# Reshaping a minibinder's interface with a lytic transglycosylase

The target is a lytic transglycosylase domain-containing protein from Acidithiobacillaceae.

Target sequence: MIPLPVCETAAAIYYHEPVIILRAIAKVEGGWRGARVQDANGTADHGLMQINSVWRPVLHREGWRMHSVQWHDCASTFVGAWILRQELNQAHNFWLGVAWYQSRNPVYGVPFAHKVYRAAQEITDGSKR

Starting minibinder sequence: MSDKKKLKVIVIPEGIFLIVKGKMYVLAKDGKLYLISYNNPFEEEDENLTDEELEKKYGMTRDEVFEKYEKEVIKELKKDLKEVLK

Backbone model:
Amino acid sequence: MIPLPVCETAAAIYYHEPVIILRAIAKVEGGWRGARVQDANGTADHGLMQINSVWRPVLHREGWRMHSVQWHDCASTFVGAWILRQELNQAHNFWLGVAWYQSRNPVYGVPFAHKVYRAAQEITDGSKR
Amino acid sequence: MSDKKKLKVIVIPEGIFLIVKGKMYVLAKDGKLYLISYNNPFEEEDENLTDEELEKKYGMTRDEVFEKYEKEVIKELKKDLKEVLK
């Protein structure tokens, strides 16, 4: 399999996003290859980037299969980056877009954005060890 | 439309990022070519299969299906490059 950092860099460049934010989202989501985590609202989150099943019809239309997103870290990364780009474009504010990756409801989205911010700091600090 | 003449070459720290007719590849520093746009190879219904059912359906493991798909798409790259160059 391709090394994950290669996919992260490519996705970040392709979608014009900071690579550290993609890494931070993955860390906060806590996903892993093959993950399927049930949410409270009857949907599920899939794979490394925890892609929610609400996206399944859109992904299918774009030629993606959720099984690939669940089981291939590079597919999960590119789809996660694509989702973040959709949210950034609609939010008109970077950290609001990050919040919307998790939820448009600020009760859930705002704490998520704070966690992503802190995770980005931790990753940066950890890379200096 | 077809502004998408469909060859982009971008140098990245990890190697060379290639976009050819909408398919994305990286030629890594180790000299290996990787497919990174894994849109397929599975069908929508496959997410409901167990590992055993999936392996029975495809006659191979999930990882082998991904590897076979990557090889098939990479074989197309030479043809795709000829079409966009020239």

Every structure and binding outcome here comes from computation rather than experiment.

## The binder's second strand and third helix

Step 1 changes binder phenylalanine 17 to alanine and phenylalanine 66 to leucine, and predicted binding is far weaker. In the starting design, Phe17 rests against target Ala10 and Tyr14, while Phe66 meets target Ser68, Trp71 and His72. The variant has no reliable bound model, so lost packing at either site is only a plausible cause. The starting sequence remains the working design.

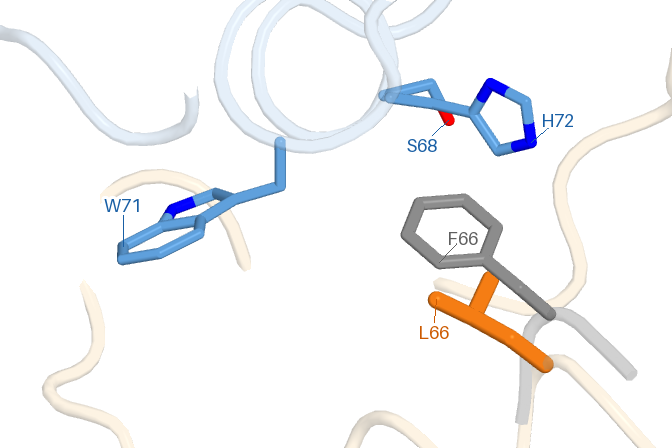
Phenylalanine 66 to leucine is overlaid on the earlier pose, with the old side chain gray, the new one orange, and target Ser68, Trp71 and His72 blue. Dashes in these pictures mark polar contacts in a single prediction; the text counts only contacts that most of the models share.

Step 2 changes proline 41 to alanine and phenylalanine 66 to aspartate, and comes out behind in the prediction. Binder position 41 has little target contact in either form. Asp66 hydrogen bonds to target His72 but gives up target Ser68 and Trp71, and the binder loop loses its backbone bonds to target Arg65. A small carboxylate may cover this patch poorly, or removing proline may loosen the loop.

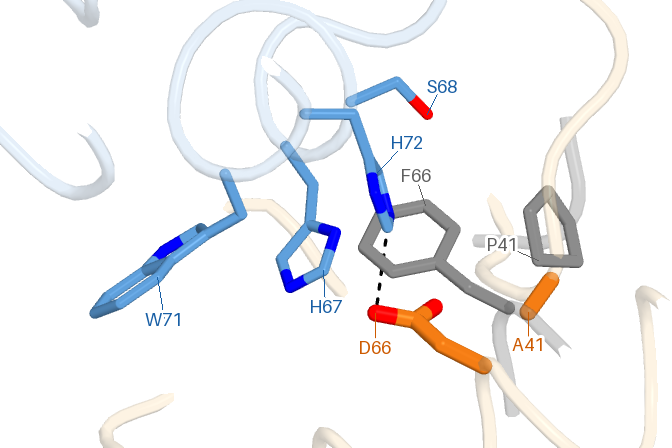
Phenylalanine 66 to aspartate and proline 41 to alanine appear with target His67, Ser68, Trp71 and His72.

## Around target Trp71, His72 and Cys74

In step 3, serine 37 to proline is predicted to stabilize the complex. In the binder loop, Ser37 has no consistent partner, whereas Pro37 nestles against target His72, Cys74 and Ala75. Its ring probably supplies nonpolar surface while restraining the backbone. Although neighboring residues give up some contacts, Pro37 joins the working design.

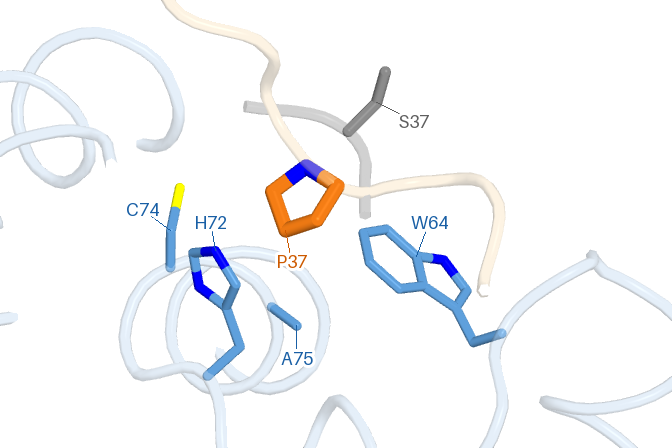
Serine 37 to proline is shown with target Trp64, His72, Cys74 and Ala75.

Step 4, arginine 62 to valine with phenylalanine 66 to tryptophan, gives a poorer predicted binder. Both sit in the binder's third helix. Val62 still touches target Trp71 but lacks arginine's hydrogen bond to target His67. Trp66 keeps target Met1, Ser68 and His72 yet loses Trp71, showing that a larger ring need not reach more partners.

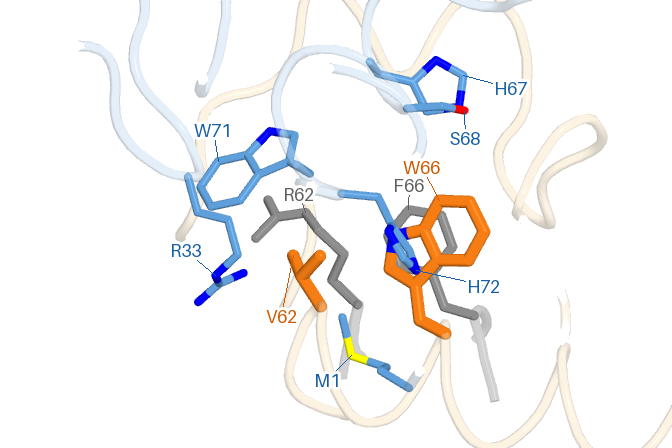
Arginine 62 to valine and phenylalanine 66 to tryptophan appear with target Met1, His67, Ser68, Trp71 and His72.

Step 5 takes isoleucine 10 to leucine and isoleucine 36 to tyrosine, and is predicted to destabilize the complex greatly. Binder Ile10, in the first strand, contacts target Ile13, and loop residue Ile36 lies against target Cys74 and Phe78. Tyrosine might crowd that nonpolar patch, but the variant's placement is too uncertain to tell, and neither replacement is tested alone.

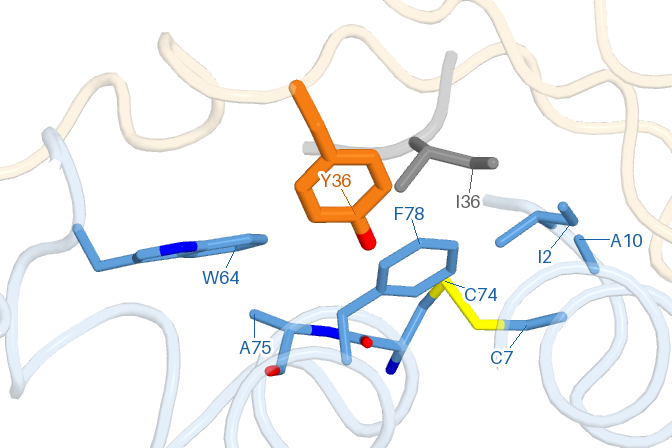
Isoleucine 36 to tyrosine is overlaid on the earlier pose, near target Ile2, Trp64, Cys74 and Phe78.

## The binder's sheet and charged helix positions

Step 6 combines phenylalanine 17 to tryptophan with glutamate 47 to threonine, and comes out far behind in the prediction. In the working design, first-helix Glu47 forms a salt bridge with target Arg56, hydrogen bonds to target His46 and touches target Met66. Threonine cannot supply that charge, and tryptophan may be too bulky beside target Ala10 and Tyr14. No dependable pose emerges to check either idea.

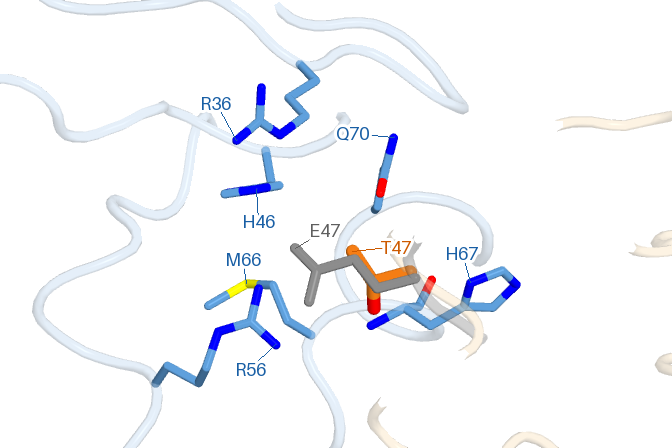
Glutamate 47 to threonine is shown with target residues including His46, Arg56 and Met66.

With phenylalanine 17 to lysine and leucine 35 to isoleucine in step 7, predicted binding is much weaker. Binder Leu35, in the fourth strand, only grazes target Ile2. Lysine would bring a charge to the largely nonpolar patch at target Ala10 and Tyr14, a possible penalty, though the variant cannot be placed with confidence.

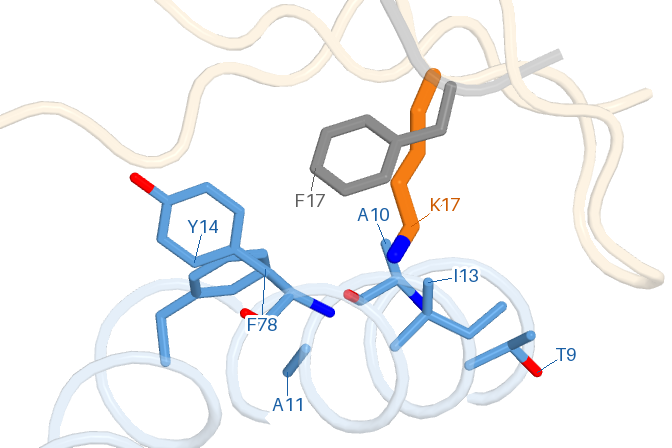
Phenylalanine 17 to lysine is overlaid on the earlier pose, near target Ala10, Ile13, Tyr14 and Phe78.

Step 8 changes glutamate 47 to lysine and arginine 62 to glutamine, producing a far poorer predicted binder. Lys47 leaves target His46, Arg56 and Met66 for target His60 and Arg61. Gln62 touches target His67 without the former hydrogen bond and loses target Trp71. The whole binder shifts, perhaps because reversing the charge turns attraction to target Arg56 into repulsion.

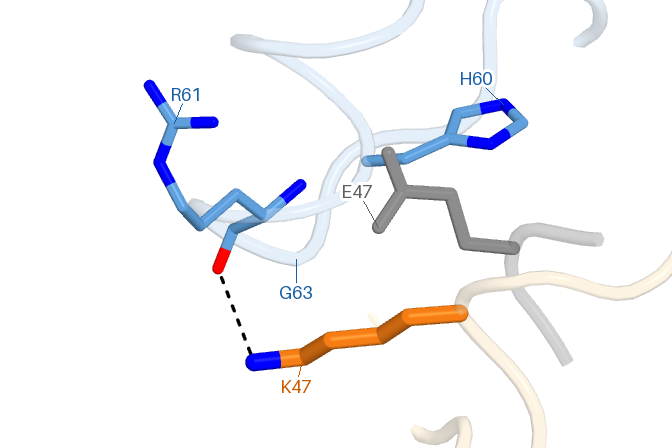
Glutamate 47 to lysine appears with target His60, Arg61 and Gly63, the old binder overlaid on the new pose.

Step 9, leucine 35 to glutamine with glutamate 70 to methionine, is predicted to destabilize the complex severely. Binder position 35 brushes target Ile2 before and after, while position 70, in the third helix, loses only a marginal contact with target Met1. Some packing rearranges elsewhere, but the direct contacts do not explain so large a loss.

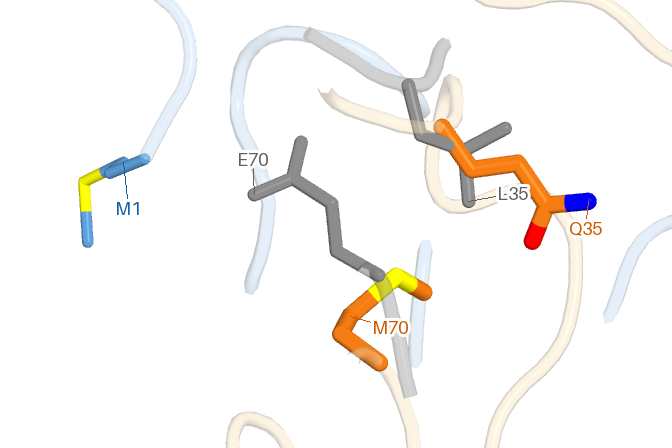
Leucine 35 to glutamine and glutamate 70 to methionine are shown with target Met1.

## The loop facing target Trp64

Step 10 changes valine 11 to lysine and tyrosine 38 to glutamate, and comes out ahead in the prediction. Binder Tyr38 lies along target Glu62, Gly63 and Trp64, bonding to the Glu62 backbone. Glu38 keeps the Trp64 contact and uses its own backbone to hydrogen bond with target Arg65 and Ser68. In the first strand, Lys11 just reaches target Ile13, where valine has no regular contact. Better seating of the loop may explain the gain, but the effects are not separated. Both replacements enter the working design.

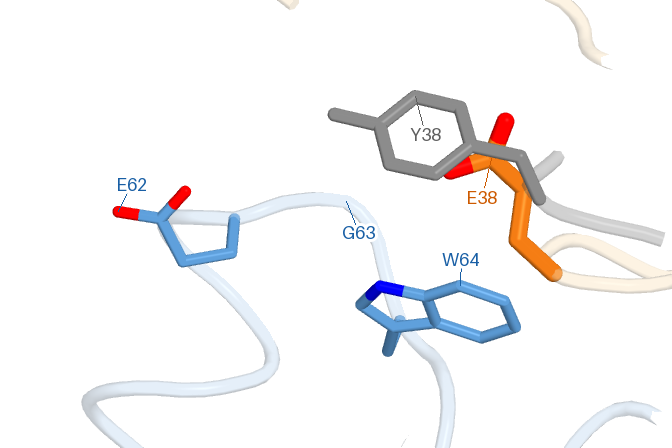
Tyrosine 38 to glutamate appears beside target Glu62, Gly63 and Trp64.

Step 11 takes phenylalanine 17 to leucine and glutamate 38 to methionine, and predicted binding is stronger. Leu17 retains target Ala10 and Tyr14 while dropping a contact with target Phe78. Met38 keeps target Trp64 and the backbone bond to Arg65, adds target Gly63 and loses the bond to target Ser68. Medium-sized nonpolar side chains may suit both sites, though either could account for the gain. Both are carried forward.

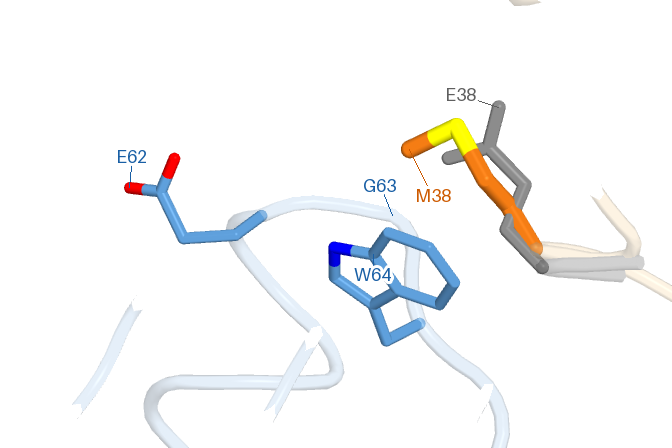
Glutamate 38 to methionine is shown with target Glu62, Gly63 and Trp64.

In step 12, methionine 38 to histidine gives a poorer predicted binder. His38 preserves the contacts with target Gly63, Trp64 and Arg65, although binder Met24 separates from Trp64. This single replacement shows a predicted preference for methionine over histidine. Flexible nonpolar packing may be the reason, but the position's own contacts do not reveal it.

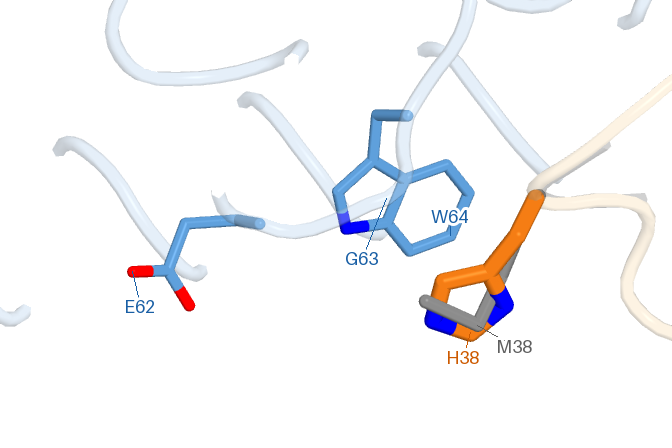
Methionine 38 to histidine appears with target Glu62, Gly63 and Trp64.

## Around target His67

Step 13 pairs asparagine 40 to glutamate with arginine 62 to tryptophan, and predicted binding is about the same. Binder loop position 40 switches its hydrogen bond from target Ser68 to His72. Trp62 lies against target His67 and Trp71, removing a positive charge near target Arg33 but also the hydrogen bond to His67. Gains and losses may cancel, and neither replacement is kept.

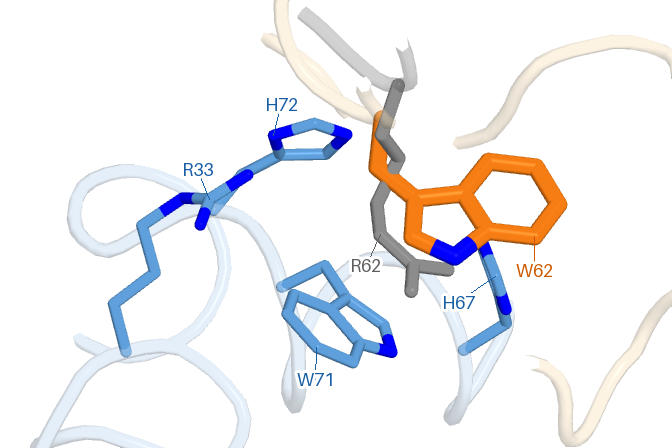
Arginine 62 to tryptophan is shown with target Arg33, His67, Trp71 and His72.

Step 14, glutamate 47 to tyrosine with arginine 62 to methionine, comes out roughly level in the prediction. Tyr47 trades the salt bridge with target Arg56 for packing across target Arg36, His46 and Arg56, plus a hydrogen bond to His46. Met62 keeps target Trp71 but loses His67. The salt bridge thus seems replaceable when other contacts compensate. The working design stays as it is.

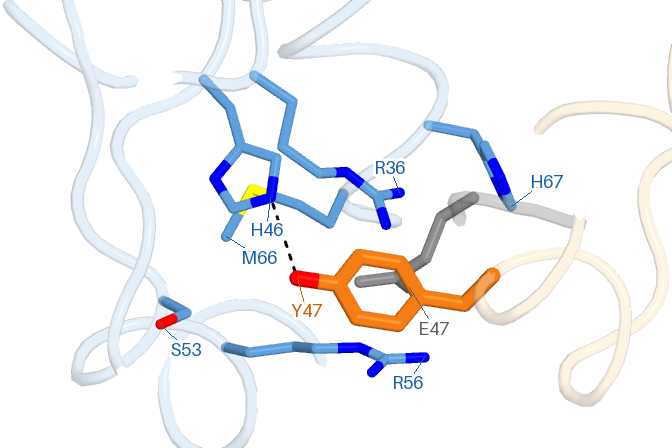
Glutamate 47 to tyrosine appears with target Arg36, His46, Arg56 and His67, the old binder overlaid on the new pose.

## The target's amino terminus and the Ser68 patch

Step 15 changes tyrosine 34 to histidine and glutamate 67 to proline, and is predicted to destabilize the complex. Binder Tyr34, in the fourth strand, spans target Met1, Ile2 and Pro3, while the smaller histidine reaches only Ile2. Binder Glu67 merely skims target Met1, but proline could distort its helix. Either effect might be responsible.

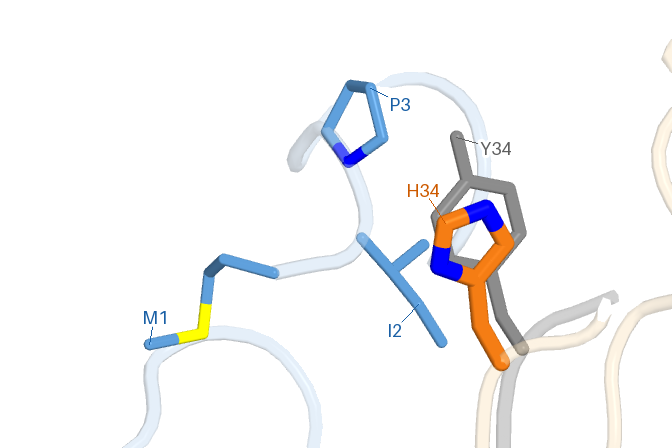
Tyrosine 34 to histidine is shown with target Met1, Ile2 and Pro3.

In step 16, phenylalanine 66 to tyrosine leaves predicted binding essentially unchanged. The ring still meets target Ser68 and His72 and adds hydrogen bonding to Ser68. Elsewhere, binder Met24 loses target Trp64 and binder Phe42 loses its bond to target Arg65. Those losses, or the cost of taking a hydroxyl out of water, may offset the addition. Phe66 stays.

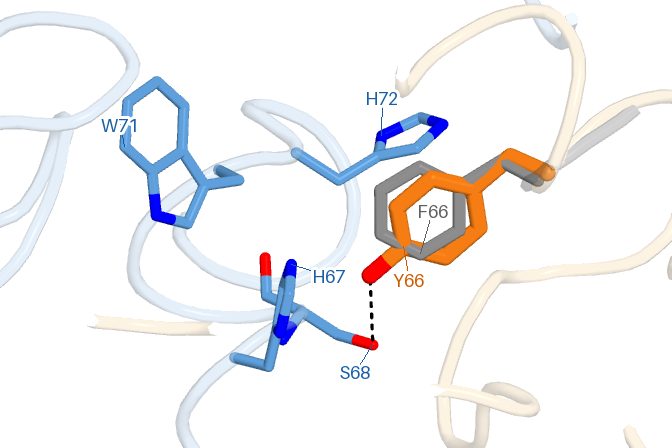
Phenylalanine 66 to tyrosine appears with target His67, Ser68, Trp71 and His72.

Step 17 changes valine 26 to methionine and glutamate 44 to tyrosine, giving a comparable predicted binder. In the third strand, the longer Met26 reaches target Val6 as well as Ile2. In the first helix, Tyr44 rests against target Arg56, which glutamate only grazes. Lost packing at binder Pro13, Tyr34 and Pro37 may balance these gains, and neither replacement is adopted.

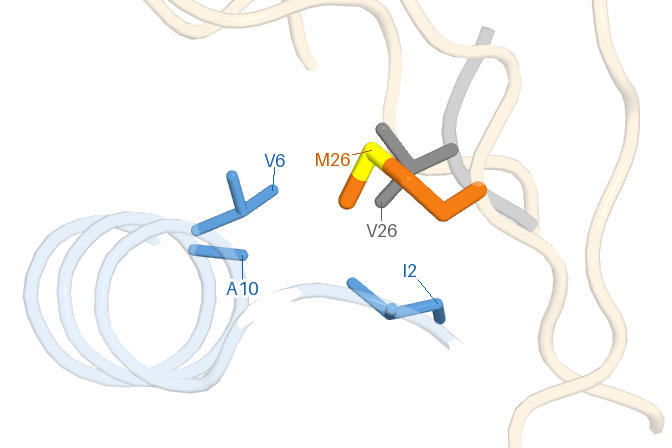
Valine 26 to methionine is shown with target Ile2, Val6 and Ala10.

## The whole interface

The best design is the working design from step 11, with far stronger predicted binding than the start and a confidently modelled interface. It carries valine 11 to lysine, phenylalanine 17 to leucine, serine 37 to proline and tyrosine 38 to methionine.

Final sequence: MSDKKKLKVIKIPEGILLIVKGKMYVLAKDGKLYLIPMNNPFEEEDENLTDEELEKKYGMTRDEVFEKYEKEVIKELKKDLKEVLK

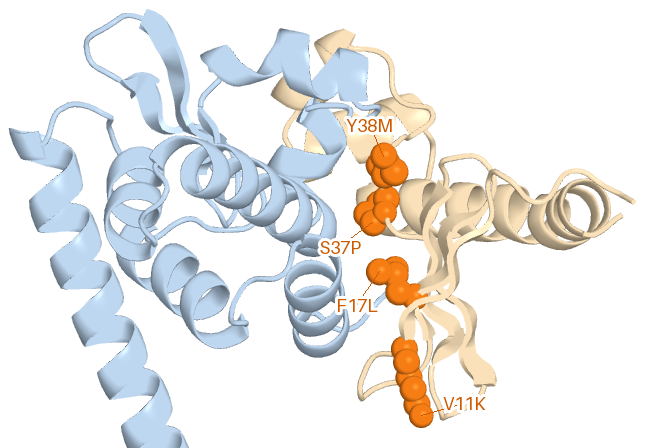
The final complex shows the target in pale blue, the binder in pale orange and the side chains that differ from the start as orange spheres.

The predictions favor a binder loop that combines nonpolar packing with backbone hydrogen bonds. Ile36 covers target Trp64, Cys74 and Phe78. Pro37, the only gain isolated by a single replacement, fits against target His72, Cys74 and Ala75. Met38 lies on target Gly63 and Trp64 while pairing its backbone with that of target Arg65.

Around this loop, they favor a medium-sized nonpolar residue at binder position 17 against target Ala10 and Tyr14, tyrosine at 34 over the target's amino terminus, and phenylalanine or tyrosine at 66 beside target Ser68 and His72. Position 47 can meet target Arg56 with glutamate or, in the combination tested, tyrosine. Position 62 accommodates arginine, methionine or tryptophan against target Trp71.

The predictions disfavor histidine in place of Met38. Paired replacements, where blame is less certain, also argue against alanine, lysine or tryptophan at 17, tyrosine at 36, threonine or lysine at 47, leucine, aspartate or tryptophan at 66, and proline at 67. Binder Leu35 merits caution despite its slight contact, since both variants that replace it have far weaker predicted binding.